# Fitting a two-helix minibinder to bacterioferritin

A protein surface that mixes hydrophobic and charged side chains poses a double problem: a binder must cover the oily groups without stranding the charges away from water or a partner. This site on bacterioferritin, a bacterial iron-storage protein, is such a surface, formed by helices and an adjoining loop.

The target sequence is: MKGNKQIIALLNSVLGIELVAINQYFLHARMYKNWGLDKLNKADYKLSIEKMKQADGLIERILFLEGLPNLQDLGRIQIGEHATEMLQANMDLEYVSRKALQSLIEESEKLQDYISRDLAEDLLENVEEQIDWIESQQYIIDHAGLENYLQSMMA

The starting 68-residue minibinder is: DDDEDEEEEEAFQNMIDYLERFLRDVRRFRKDDDDDDDDEEEVEEAEEAIERMLRKLEDALDRFRRRQ

Predicted complex (target, then binder):
Amino acid sequence: MKGNKQIIALLNSVLGIELVAINQYFLHARMYKNWGLDKLNKADYKLSIEKMKQADGLIERILFLEGLPNLQDLGRIQIGEHATEMLQANMDLEYVSRKALQSLIEESEKLQDYISRDLAEDLLENVEEQIDWIESQQYIIDHAGLENYLQSMMA
Amino acid sequence: DDDEDEEEEEAFQNMIDYLERFLRDVRRFRKDDDDDDDDEEEVEEAEEAIERMLRKLEDALDRFRRRQ
């Protein structure tokens, strides 16, 4: 089915952010594993896999609309040097994703592409759940201290 | 337009190259952490997801090239 070029461009914008997120979460997960922070390792690894599944769905939708997946202006991964920076880097990326998804939802609604809208809404729900989780981690670090937080993440 | 076709094919190939590099990184971790069952299952799931995306992209690129 030949899709709207503006929708395909917005799907590709989200896809590019997802591909950055896949790599960023995966690398952060491996860093946490090397430091013995098992809970943070498993959390970020799961997010990398979730982003992979979301990227697969975006690719499928772009191809169904007879668009071409495109990495135009692929962003850079942001790798922190410790948990506080890594959590914030992940948060920043999720807010970039949130903005792109909100644009895709708005244009999909305007152009009556309800399937692309529904896909973007599912992705946005995941993004908001992750933002909420990161905020909870940042709250714990701020109030319990970094050393106590890290000890709780070792198992 | 030849310039547009070349740009689109290059963007497609860049995405494939990006995912192939990432797949190699994932496979390296599988070899390094072979005694942890939970980690092995997660690495296998990641590998399968990346391979599925690559198959879709390579098939689509083949179809794109054949239309020219």

All structures and binding outcomes here are computed predictions, not measurements. Each variant is built on the best design so far, called the reference, and compared with it.

## The hydrophobic face and its rim

Carrying Met15Phe, Phe29Gln and Met53Thr, the binder forms a complex predicted to be less stable than the reference. In the starting design, binder Met15 nestles among target Leu15, Leu19 and loop residues Pro69 to Leu71. Binder Phe29 rests on target Phe26 and Arg30, and binder Met53 on target Ala55, Asp56 and Ile59. The variant cannot be placed reliably on the target, so its contacts are unknown, and no single mutation can be blamed.

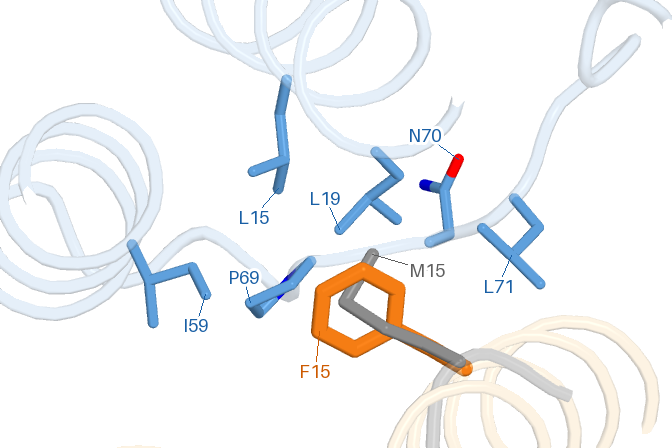
Met15Phe beside target Leu15, Leu19 and Pro69 to Leu71, with the old side chain gray, the new one orange and target residues blue. Only one of the repeated predictions is pictured each time, with dashes for its possible hydrogen bonds; a bond that most other predictions lack is treated as absent in the text.

The predicted effect of Phe22Met, Glu42Lys and Ala60Gln is that binding gets neither stronger nor weaker. Binder Phe22 touches target Ile22, Asn23, Phe26 and Met52, whereas methionine here touches target Leu19 and Ile22. Binder Lys42 keeps target Tyr45 but loses Ile49, and binder Gln60 meets target Leu63 as alanine does. The combination seems tolerated, but is not adopted.

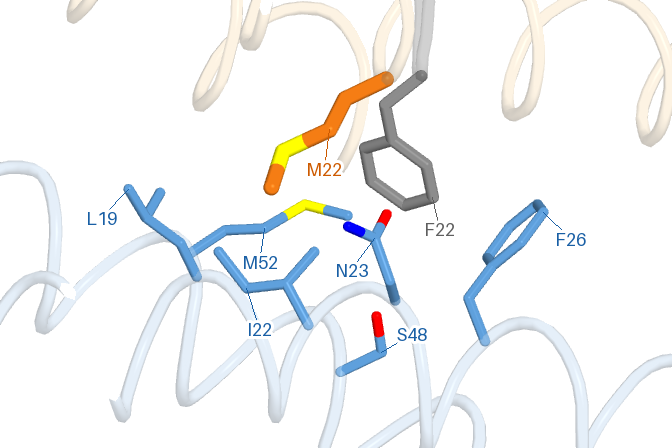
Phe22Met among target Leu19, Ile22, Asn23, Phe26 and Met52.

For Arg52Tyr alone, the predicted direction of binding is downward. Binder Arg52 only grazes target Asp56, yet with tyrosine the model finds no dependable arrangement. So faint a contact does not explain the loss.

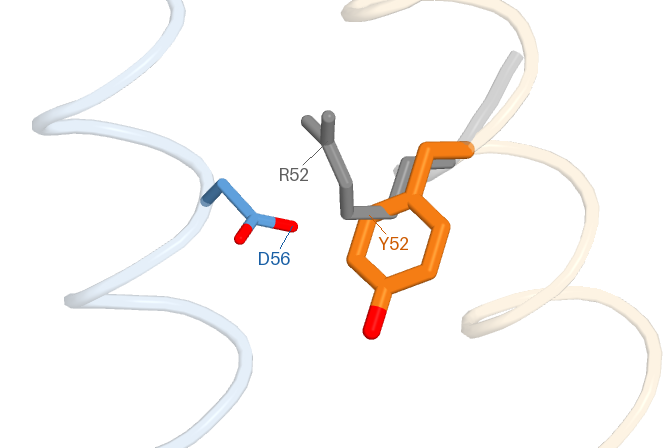
Arg52Tyr near target Asp56.

With Tyr18Phe and Met53Arg, predicted affinity sinks below that of the reference. Binder Tyr18 lies against target Leu19, Leu71 and Leu74 and hydrogen-bonds to target Asn23 and the Leu19 backbone. Phenylalanine lacks the hydroxyl for those bonds, while arginine brings a charge to a position beside target Ile59. Either could be costly, although the variant's placement is too uncertain to tell.

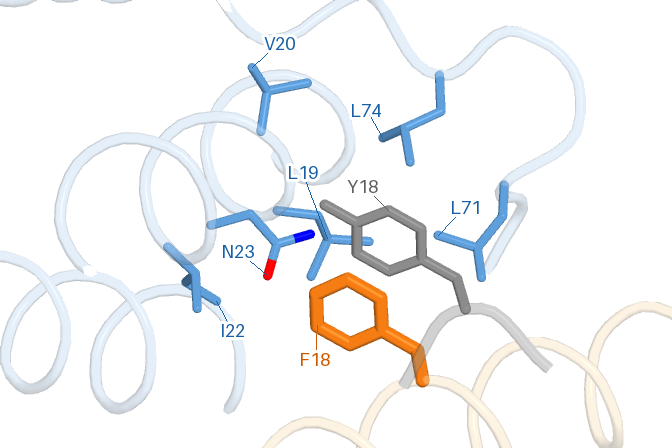
Tyr18Phe beside target Leu19, Asn23, Leu71 and Leu74.

With Phe29His and Phe64Leu, modelled binding parallels the reference. Histidine preserves the ring's contacts with target Phe26 and Arg30 and adds a hydrogen bond to the latter, while binder Asp33 gains a salt bridge to target Lys33. Binder position 64 has no consistent partner in either form. Extra polar contacts bring no evident gain, and the reference stands.

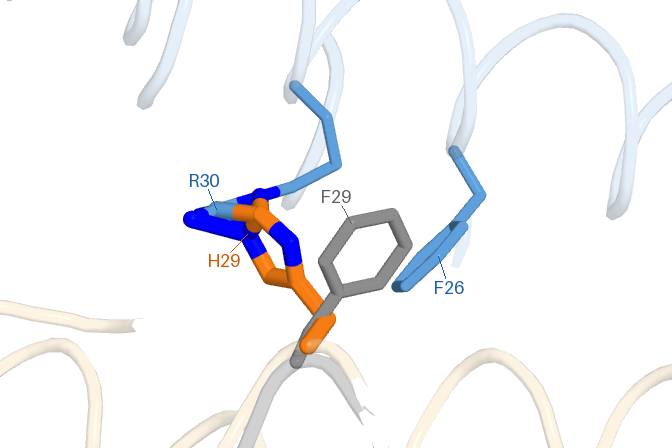
Phe29His next to target Phe26 and Arg30.

Carrying Phe22Trp and Asp36Glu, the modelled complex appears far less stable than the reference, and its geometry is unreliable. Binder Asp36 merely brushes target Lys33, but binder Phe22 sits closely among target Ile22, Asn23, Phe26 and Met52. Crowding by the larger indole ring is therefore a plausible cause, though the pair does not isolate it.

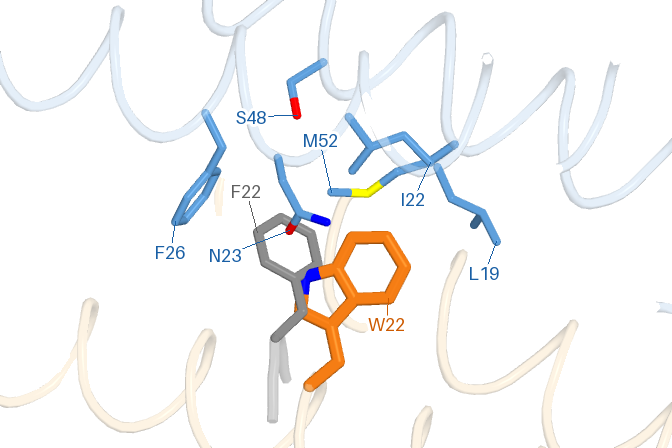
Phe22Trp among target Ile22, Asn23, Phe26 and Met52.

## Around target Met52 and the Pro69 loop

The expected effect of Ala46Met and Ala49Leu is that binding gets stronger. Both alanines, on the binder's second helix, reach only target Met52. The new methionine also reaches target Ser48 and Ile49, and the leucine adds target Lys53. Longer nonpolar side chains presumably fill space that methyl groups leave open, outweighing lost contacts elsewhere with target Leu68 and Ile59. This variant becomes the reference.

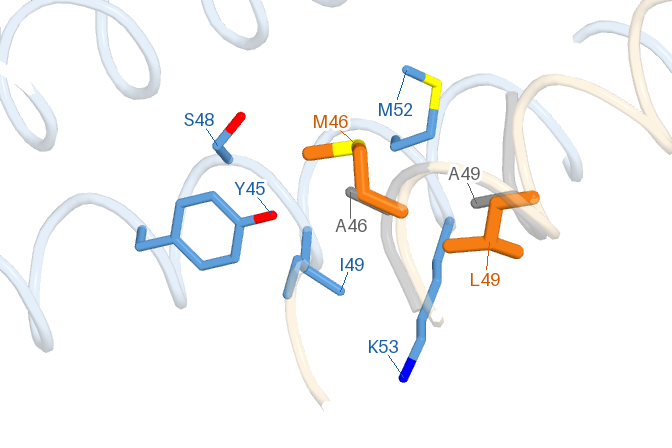
Ala46Met and Ala49Leu facing target Tyr45, Ser48, Ile49, Met52 and Lys53.

For Phe12Leu, the predicted direction of binding is sharply upward. Phenylalanine touches target Leu68 and Pro69, whereas leucine in this model touches only Pro69. Nearby, however, binder Ala11 gains a backbone-to-backbone hydrogen bond with target Leu71, and farther off binder Met46 trades target Ser48 for Phe26 and Tyr45. The smaller side chain may let the first helix settle against the target loop. This single mutation earns the credit and is carried forward.

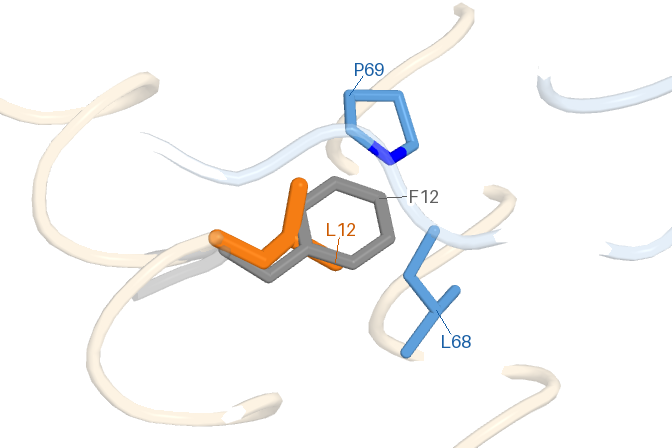
Phe12Leu beside target Leu68 and Pro69.

With Glu45Gln and Ile50Tyr, computed affinity falls far below the reference. Neutral glutamine still lies on target Ile49 but forfeits the salt bridge to target Lys53. Tyrosine keeps target Met52 and adds target Ile22, yet binder Phe22 loses its own hold on that methionine, and the backbone bond from binder Ala11 disappears. The bulky ring may wedge the surfaces apart, although the lost charge could also matter.

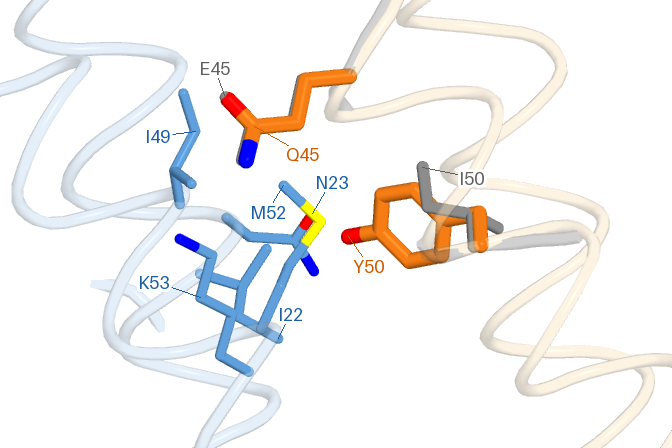
Glu45Gln and Ile50Tyr with target Ile22, Ile49, Met52 and Lys53.

## The Tyr45 patch and the central helices

With Asp35Leu and Glu42Met, predicted binding outperforms the reference. Binder Met42 covers target Tyr45 and Ile49 as glutamate does, but probably suits these largely nonpolar neighbours better because it has no charge to strip of water. In the binder's loop, Leu35 comes just within reach of target Lys33, where aspartate has no steady contact. Binder Asp36 gains a salt bridge to target Lys42, while binder Asp33 loses one to target Lys33. Both mutations enter the reference.

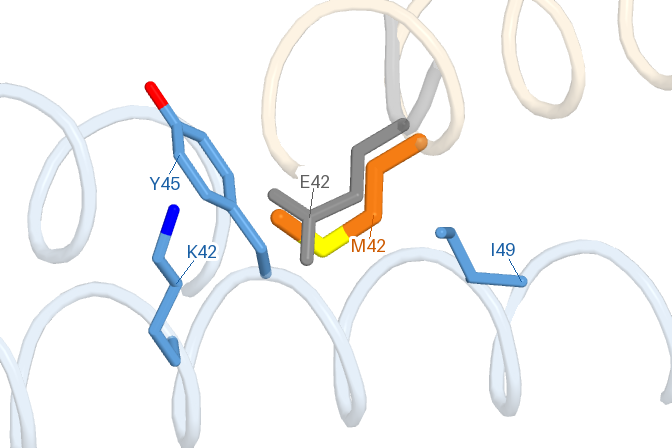
Glu42Met beside target Lys42, Tyr45 and Ile49.

Carrying Phe22Tyr and Leu35Met, the complex is predicted to be far less stable than the reference. Tyrosine retains target Ile22 and Asn23 but loses Phe26 and Met52, and binder Tyr18 no longer hydrogen-bonds to target Asn23. The loop methionine gives up only a marginal contact with target Lys33. Together with the tryptophan variant, this suggests that binder position 22 has little room for anything larger than phenylalanine.

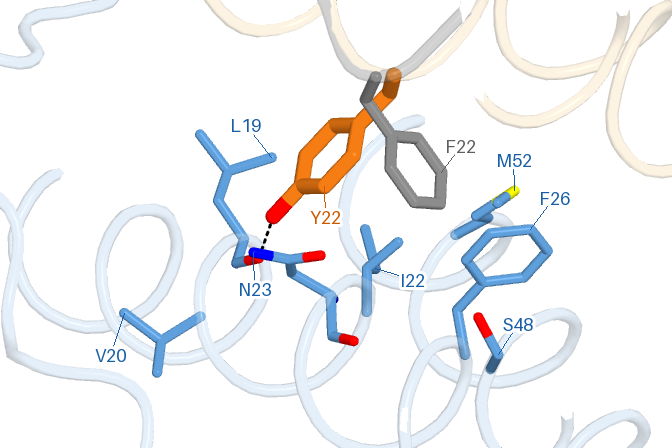
Phe22Tyr among target Ile22, Asn23, Phe26 and Met52.

The computed effect of Ile50Trp and Leu57Tyr is that binding gets much weaker. In the reference, binder Ile50 meets target Met52, and binder Leu57 meets target Ile59 and Pro69. The variant yields no trustworthy structure, but large rings may overfill these aliphatic positions, as suspected for Ile50Tyr.

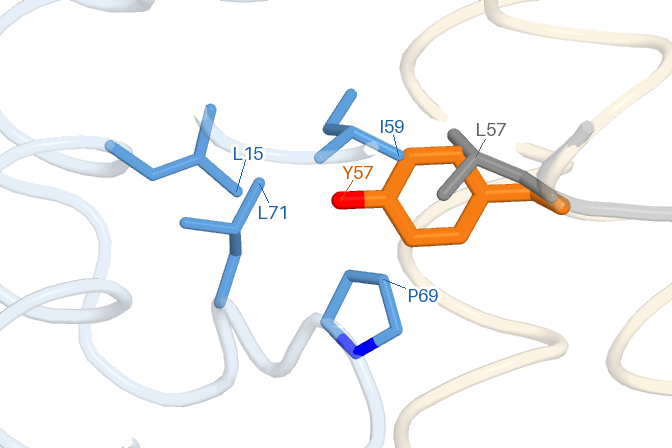
Leu57Tyr near target Leu15, Ile59, Pro69 and Leu71.

## The charged edge and target Phe26

For Phe29Tyr with Lys56His, predicted binding moves steeply downward. Tyrosine keeps target Phe26, Arg30 and Tyr45, hydrogen-bonding to the last, but loses target Lys33. Binder Lys56 forms salt bridges with target Asp56 and Glu60 and leans on Ile59; the shorter, mostly neutral histidine simply touches Glu60. Losing these charge pairs is a reasonable explanation, though the tyrosine may contribute.

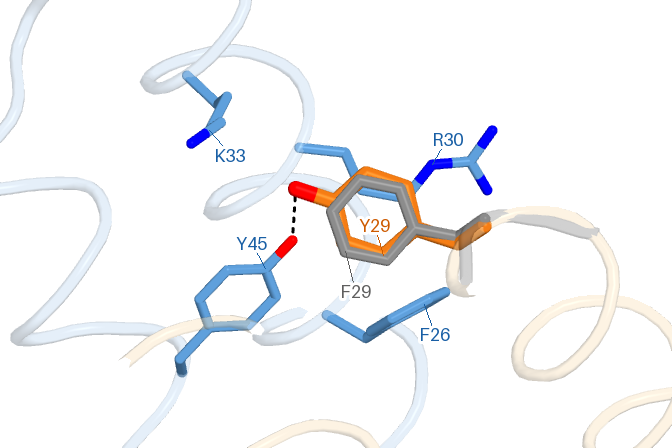
Phe29Tyr beside target Phe26, Arg30, Lys33 and Tyr45.

With Glu45Arg and Arg52Ile, affinity is expected to drop below the reference. Arginine at binder position 45 replaces a salt bridge to target Lys53 with a close approach of two positive charges. Isoleucine removes the salt bridge that binder Arg52 makes to target Asp56 in the current reference. The result echoes the variant containing Glu45Gln, suggesting that target Lys53 prefers an acidic partner.

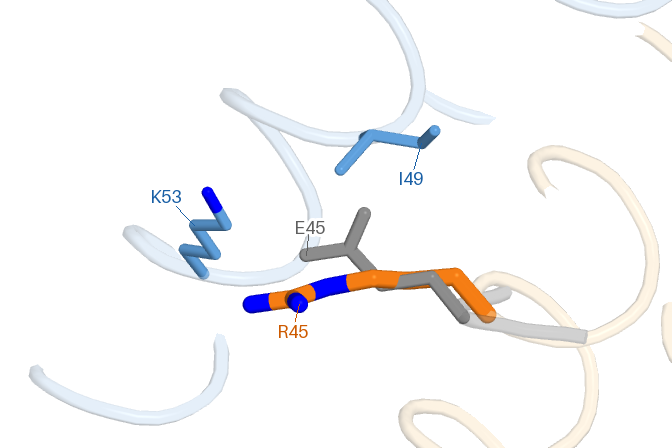
Glu45Arg next to target Ile49 and Lys53.

With Phe22Met, Phe29His and Arg52Ile, modelled binding surpasses the reference. Binder Met22 keeps target Ile22, Asn23 and Phe26 while releasing Met52. Binder His29 stays on target Phe26 and Arg30, leaves Lys33 and hydrogen-bonds to Tyr45. Elsewhere, binder Leu19, Leu35 and Asp39 settle against target Leu19, Lys33 and Tyr45, respectively, perhaps because the slimmer side chains permit a closer fit. Isoleucine again gives up the bridge to target Asp56, so that bridge appears dispensable.

All three mutations are kept. Each also occurs in an earlier variant that is not adopted, which shows why a mutation cannot be judged apart from its companions.

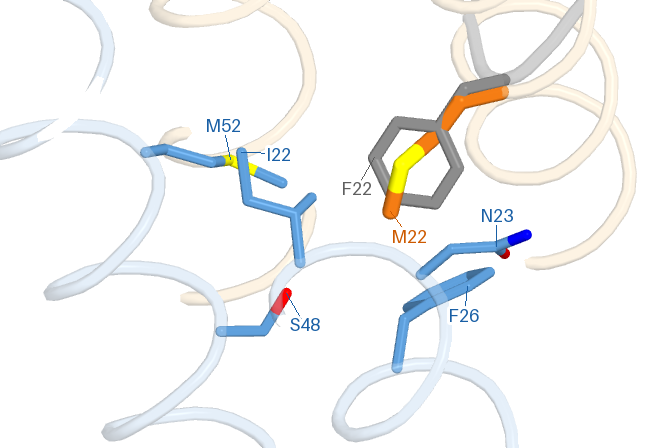
Phe22Met with target Ile22, Asn23, Phe26, Ser48 and Met52.

## Target Tyr45 and the leucine cluster

Carrying Asp25Leu and Val43Ile, the computed complex appears less stable than the reference. Leucine skims target Phe26, as aspartate does, and also Asn23, while isoleucine inherits valine's contact with target Tyr45. The newly gained contacts of binder Leu19 and Leu35 vanish, hinting at a shift in fit, but the local contacts offer no clear cause.

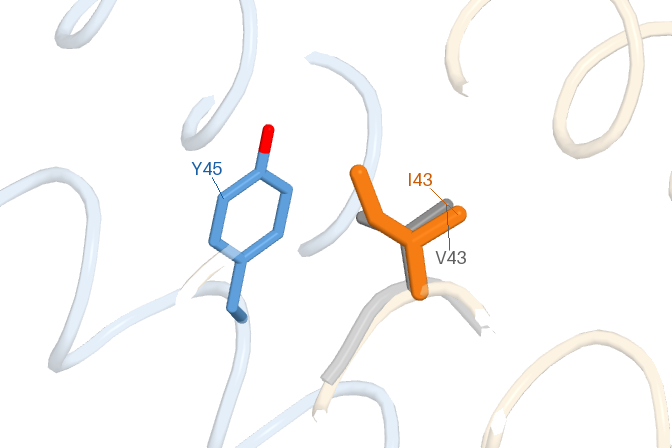
Val43Ile against target Tyr45.

The predicted effect of Leu12Ile and Tyr18Leu is that binding gets weaker. Binder Leu12 touches both target Leu68 and Pro69 in this reference, whereas isoleucine keeps only Leu68. Leucine at binder position 18 retains target Leu19 but loses tyrosine's hydrogen bonds and its reach to target Leu71 and Leu74. As with Tyr18Phe, the tyrosine seems important, although neither variant changes it alone.

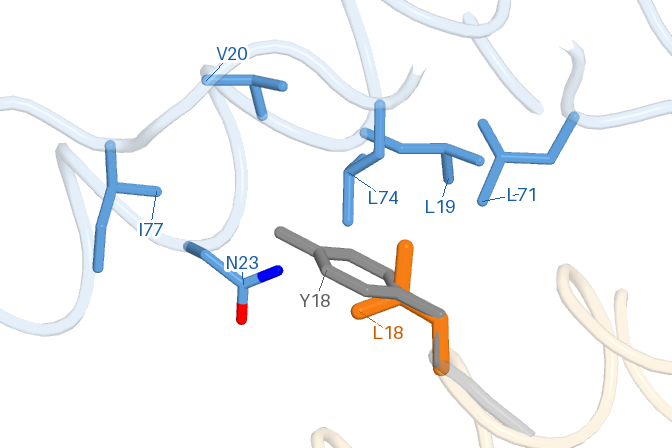
Tyr18Leu among target Leu19, Asn23, Leu71 and Leu74.

## What the target asks of a binder

The best design combines Phe12Leu, Phe22Met, Phe29His, Asp35Leu, Glu42Met, Ala46Met, Ala49Leu and Arg52Ile, and is predicted to bind far better than the start.

Its sequence is: DDDEDEEEEEALQNMIDYLERMLRDVRRHRKDDDLDDDDEEMVEEMEELIEIMLRKLEDALDRFRRRQ

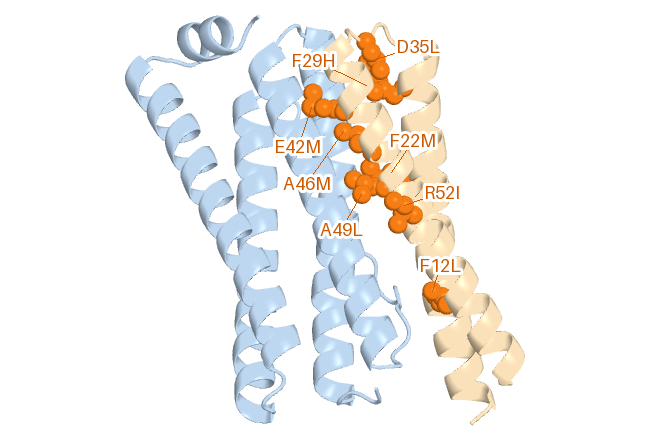
The whole final complex, with the target pale blue, the binder pale orange and side chains that differ from the start as orange spheres.

On the binder's first helix, the predictions favor leucine at position 12 beside target Pro69, the only gain traced to a single mutation. They retain Met15 against the target's leucines and loop, and Tyr18 with both its ring packing and its hydrogen bonds. Methionine or phenylalanine suits position 22, and histidine or phenylalanine suits position 29.

On the second helix, they favor long nonpolar side chains at 42, 46 and 49 over target Tyr45, Ile49 and Met52, with binder Ile50, Met53 and Leu57 continuing the hydrophobic strip. Along its edge, they favor an acid at binder position 45 facing target Lys53, and lysine at 56 facing target Asp56 and Glu60.

The predictions discourage tyrosine or tryptophan at binder positions 22 and 50, tyrosine at 52, replacing Tyr18 or Met53, and breaking those edge charge pairs. Apart from Arg52Tyr, these cautions rest on combined mutations. Overall, the modelled site prefers flexible, moderately sized hydrophobic side chains, bordered by matching charges, to added aromatic bulk.